# Tuning a nanobody against an Amycolatopsis ATP-binding protein

Target, an ATP-binding protein from Amycolatopsis: MGRTGTRHAYEFPSGSAPPLREVRAWLRDRLGGVGRGTVADTELLTTELVANAHEHADGVTELRVSLPSGRAVVRVEVDDRRPQLKPHRVVNRDPMSPHGRGLALVEAISTDWGVDTGAGIKTVWAEIPVL

Starting binder, a 122-residue nanobody (VHH): QVQLQESGGGSVQAGGSLTLSCAASGYTSDRVLYGWFRQAPGKENEGVAAIITRTGYTTYADSVKGRFTISRDNAKDTVYLRMNSLKPEDTAIYYCASKDLRGRPPYRYEYWGQGTQVTVSS

Numbering is sequential along each chain, with no antibody scheme. Every structure and binding outcome here is a computational prediction, not an assay result.

At the starting site, binder L33, I52 and Y57 gather around target P129. Binder R31, R54 and D62 form salt bridges with target D112, E107 and R36, respectively, while Y107 in the binder's CDR3 shares a backbone hydrogen bond with target A72.

## 1. G103R

Binder G103, in CDR3, has no lasting contact with the target. What is the verdict on G103R?

Result: Beneficial, by prediction, and this becomes the best design so far. R103 makes no steady contact either, but neighboring R104 gains a salt bridge with target D112 and rests against target W125, while nearing the like-charged target R75. Replacing flexible glycine may help indirectly by repositioning the loop.

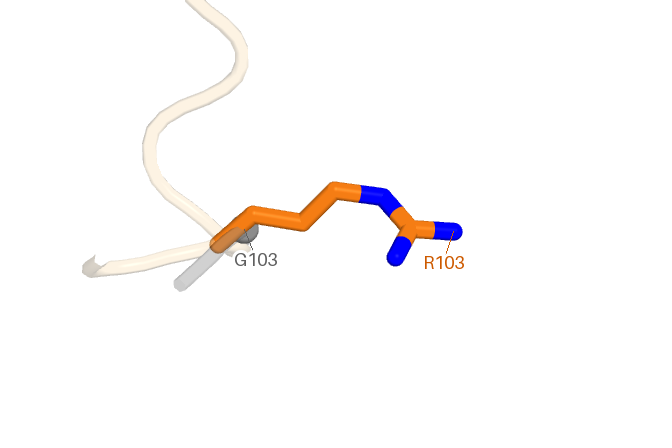
G103R, with the old side chain gray and the new one orange; target residues, blue in close-ups, are too distant to appear. Dashes in these pictures mark polar contacts in a single prediction; a bond that most other predictions lack is treated as absent in the text.

## 2. P106Y

Binder P106, also in CDR3, has no steady partner on the target. Does P106Y leave binding intact?

Result: No, it greatly impairs predicted binding. The tyrosine finds no partner, although binder Y107 gains a backbone hydrogen bond with target R71. The contacts do not explain the loss; proline's rigidity may help shape the loop.

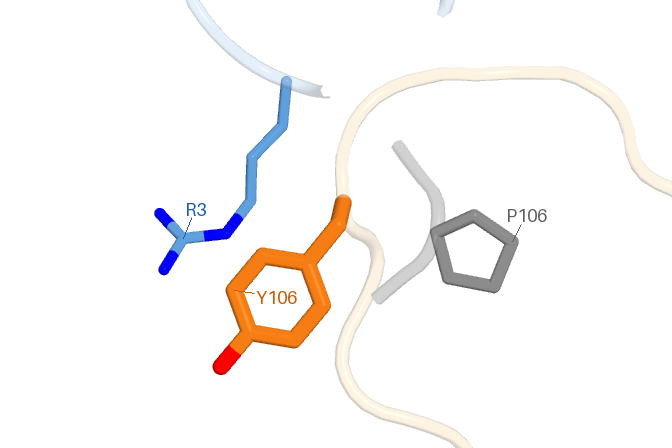
P106Y, shown with target R3.

## 3. T55I

Binder T55, in CDR2, hydrogen-bonds to the backbone of target A108. In your opinion, does T55I push affinity up or down?

Result: Far down, as modelled. The binder can no longer be placed reliably on the target. Isoleucine lacks threonine's hydroxyl, so the missing hydrogen bond is a likely cause.

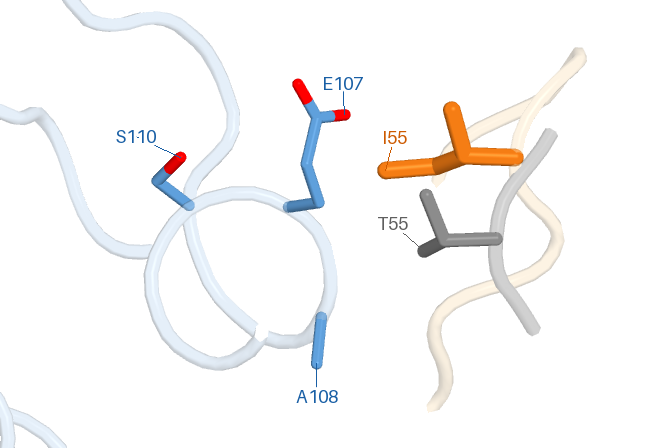
T55I beside target E107, A108 and S110.

## 4. L33G

Binder L33, in CDR1, rests against target P129. Does L33G leave affinity intact?

Result: No, predicted affinity drops steeply, and no dependable binding arrangement emerges. Removing the side chain probably takes away a close nonpolar fit against the proline ring.

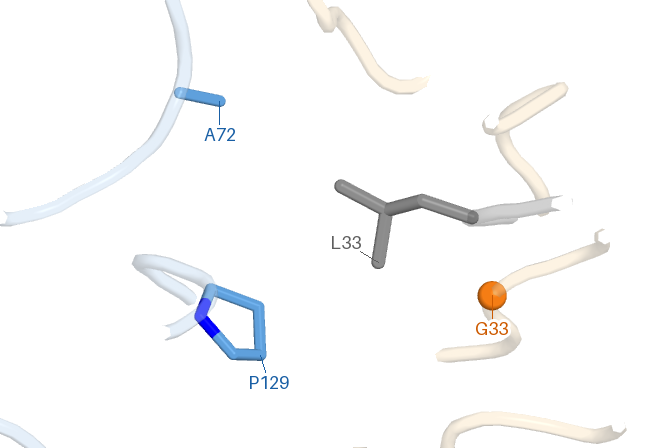
L33G with target A72 and P129.

## 5. L33I

Isoleucine matches the size and nonpolar character of binder L33, which touches target P129. How would L33I change the interaction?

Result: It would weaken it greatly, according to the prediction, leaving the binder's placement uncertain. Isoleucine branches closer to the backbone than leucine, which suggests that shape matters as well as hydrophobicity.

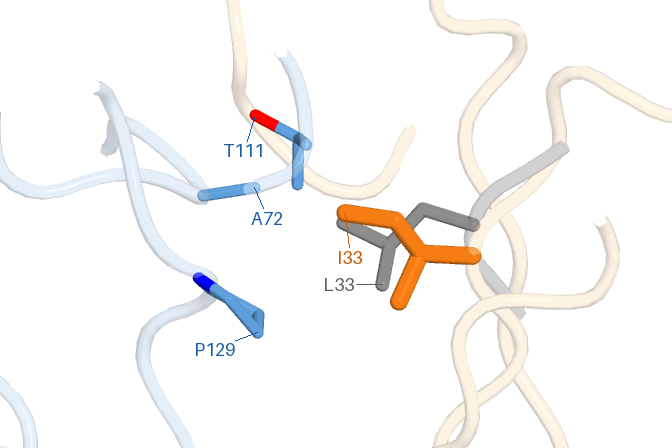
L33I near target A72, T111 and P129.

## 6. L33S

This mutation puts a small polar residue where binder L33 meets target P129. What is the verdict on L33S?

Result: Strongly detrimental in the model, with no well-defined complex. Serine is probably too short and polar to cover the ring as leucine does.

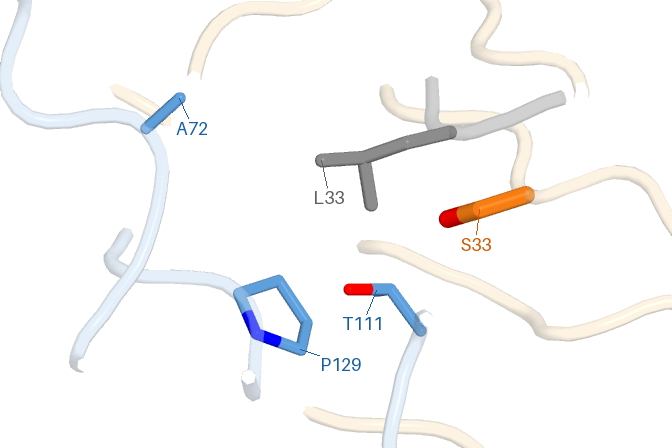
L33S alongside target A72, T111 and P129.

## 7. T59I

Binder T59, in CDR2, hydrogen-bonds to target T38 and leans on target L131. Does T59I leave binding intact?

Result: Yes, and it improves predicted binding, making G103R/T59I the best design so far. I59 gives up the hydrogen bond but lies against target P129, V130 and L131. Broader contact with this nonpolar stretch apparently outweighs the lost bond.

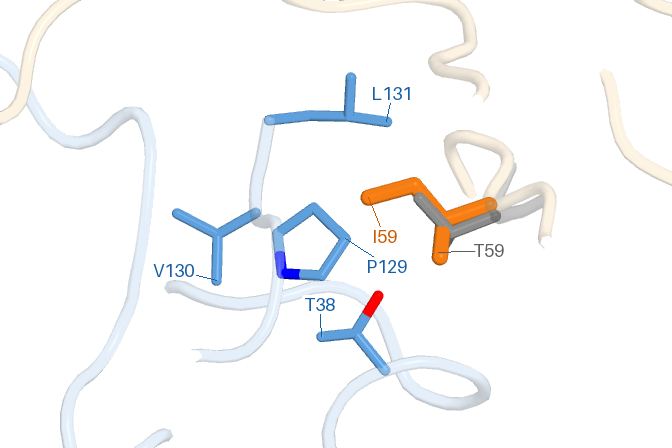
T59I with target T38, P129, V130 and L131.

## 8. R108H

Binder R108, in CDR3, sits against target G70. Would you expect R108H to push affinity up or down?

Result: Neither direction, it seems from the prediction, so R108 stays. Histidine only grazes target G70, R71 and A72, while binder R104 adds packing against target D112. The arginine's contact appears to contribute little.

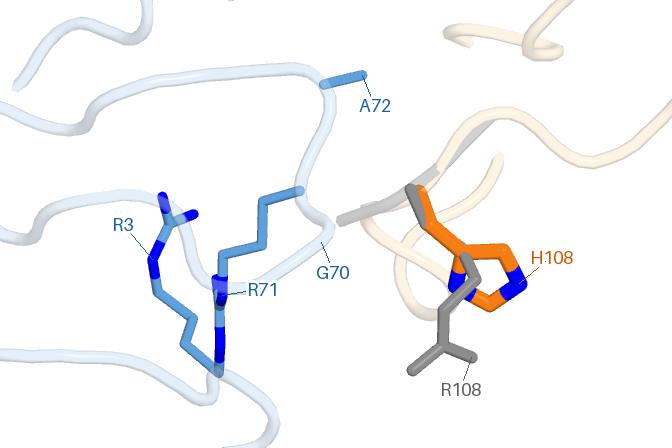
R108H near target R3, G70, R71 and A72.

## 9. A50Y

Binder A50, in CDR2, just brushes target L131. Does A50Y preserve affinity?

Result: No, computed affinity falls sharply, and the model settles on no trustworthy orientation. An aromatic ring probably needs more room than this position offers.

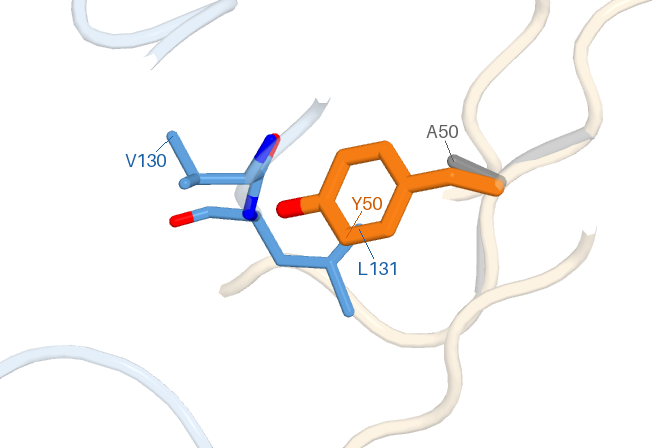
A50Y laid onto the earlier design's pose, with target V130 and L131.

## 10. L33Q

Glutamine brings an amide to the spot where binder L33 contacts target P129. How would L33Q change the interaction?

Result: It is predicted to weaken it severely. Yet Q33 still touches target P129 and hydrogen-bonds to the backbone of target A72, and binder R31 gains a bond to the backbone of target T111. These contacts do not account for the decline; burying a polar amide may cost more than the bonds return.

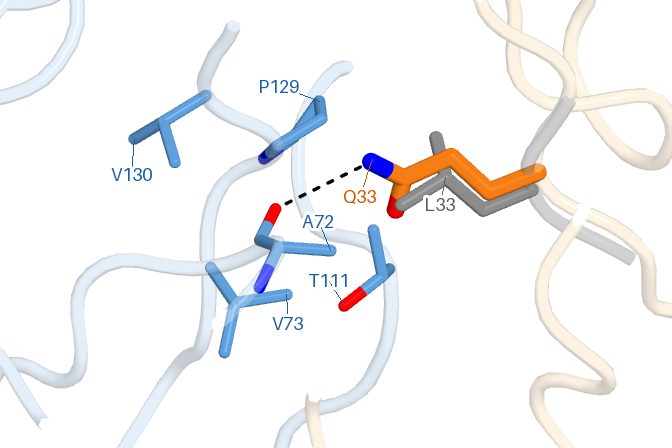
L33Q among target A72, V73, T111, P129 and V130.

## 11. R104F

Binder R104, in CDR3, forms salt bridges with target D112 and E127 and lies against target W125, close to the target's positive R75 and R89. What is the verdict on R104F?

Result: Highly detrimental to predicted binding, with no reliable placement of the binder. Phenylalanine would remove the charge repulsion, but also the salt bridges, which likely matter more.

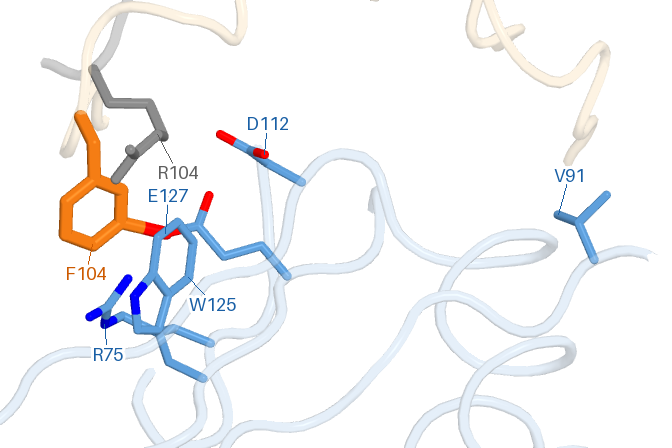
R104F with target R75, V91, D112, W125 and E127.

## 12. I59W

Binder I59 nestles against target P129, V130 and L131. Does I59W leave binding intact?

Result: No, modelled binding suffers badly, and the arrangement of the complex becomes uncertain. The surface that suits isoleucine probably cannot accommodate tryptophan's broad, rigid rings.

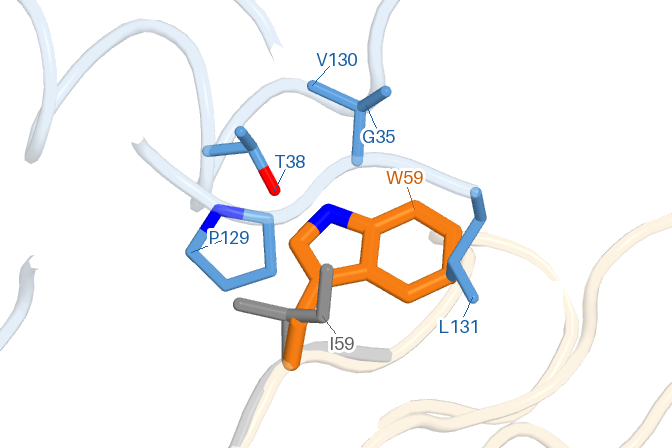
I59W laid onto the earlier design's pose, with target G35, T38, P129, V130 and L131.

## 13. A50I

Binder A50 scarcely reaches target L131, and isoleucine adds branched, nonpolar bulk. Do you think A50I moves affinity up or down?

Result: Down, by a large predicted margin. I50 contacts target P129 and L131, but binder I59 loses its contact with target V130, and binder R104 no longer rests on target W125. As with tyrosine, the extra volume may disturb the surrounding fit.

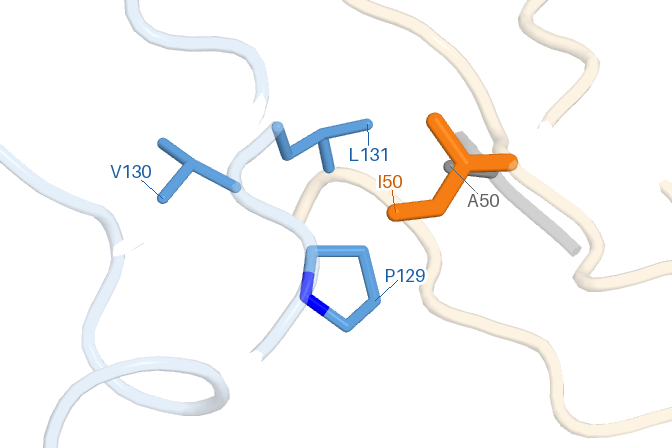
A50I beside target P129, V130 and L131.

## 14. R108Y

This mutation places an aromatic ring where binder R108 touches target G70. Does R108Y leave affinity intact?

Result: Yes, predicted affinity is about the same, and the best design so far keeps R108. Tyrosine skims target G70, R71 and A72, while binder Y107 trades contact with target P68 for target R71. As with histidine, this suggests a tolerant, peripheral position.

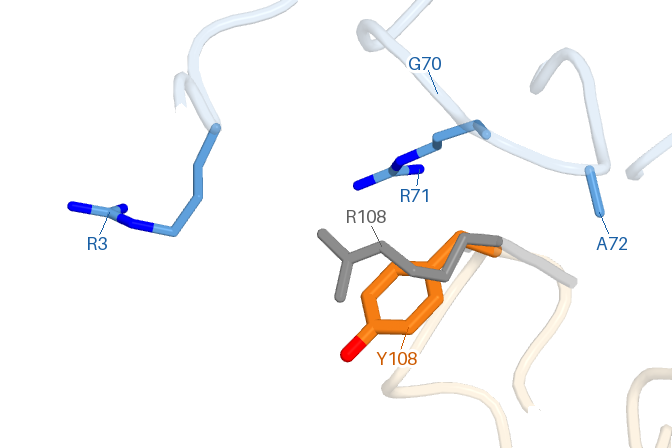
R108Y with target R3, G70, R71 and A72.

## 15. L33W

Tryptophan offers more nonpolar surface than binder L33 presents to target P129. How would L33W change the interaction?

Result: It would be expected to weaken it drastically, and no convincing bound structure appears. The rings probably overfill a space that fits leucine closely.

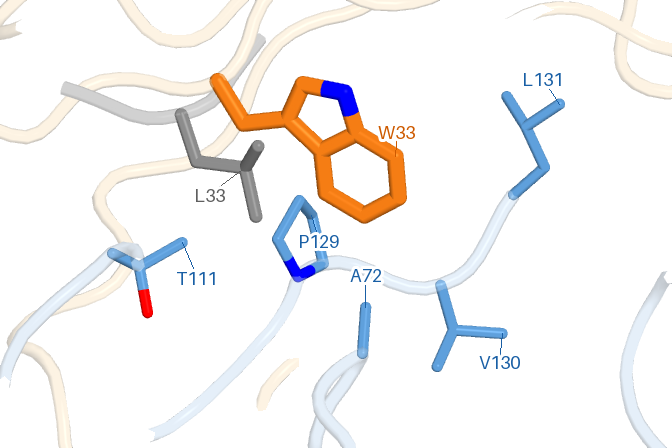
L33W among target A72, T111, P129, V130 and L131.

## 16. T55V

Binder T55 touches target A108 and hydrogen-bonds to its backbone. Valine has nearly the same shape, with a methyl replacing the hydroxyl. What is the verdict on T55V?

Result: Very detrimental, as computed, leaving the binder's position unresolved. Because size hardly changes, this points to the missing hydroxyl more directly than T55I does.

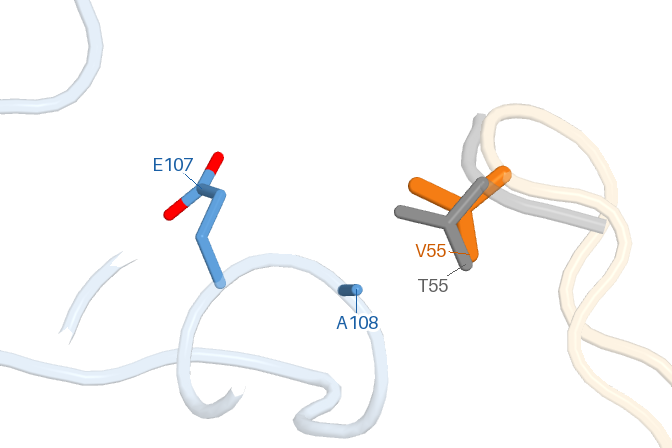
T55V beside target E107 and A108.

## What the target wants from a binder

The best design overall is G103R/T59I, which has a confidently modelled interface and is predicted to bind far better than the start.

Final sequence: QVQLQESGGGSVQAGGSLTLSCAASGYTSDRVLYGWFRQAPGKENEGVAAIITRTGYTIYADSVKGRFTISRDNAKDTVYLRMNSLKPEDTAIYYCASKDLRRRPPYRYEYWGQGTQVTVSS

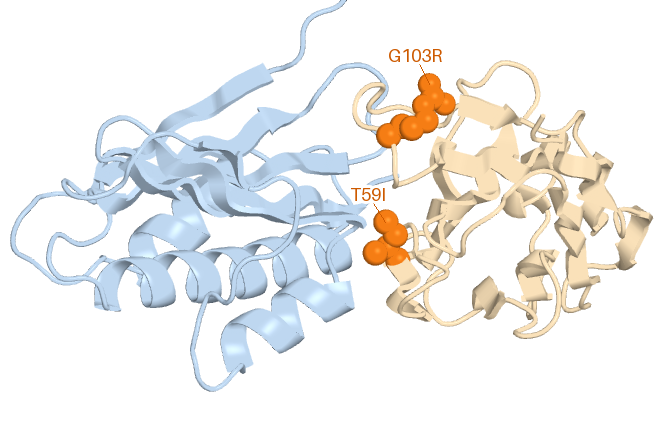
The final complex, with the target pale blue, the binder pale orange and the G103R/T59I side chains as orange spheres.

The predictions favor closely fitted nonpolar side chains against target P129 to L131: leucine at binder position 33, isoleucine at 59 and a small alanine at 50. They also favor threonine at binder 55, bonding to the backbone of target A108, and arginine at binder 104, pairing with target D112 and E127. Binder R103 and P106 seem to support CDR3 indirectly, while position 108 accepts histidine or tyrosine without gain.

Binder I52, R54, Y57, D62, L101, Y107 and Y109 also carry the modelled interface, although no mutation tests them.

The predictions argue against bulk at binder position 50, tryptophan at 59, any tested replacement of L33, tyrosine at 106, and losing the T55 hydroxyl or the R104 charge. As L33Q and A50I show, new contacts alone do not ensure better predicted binding.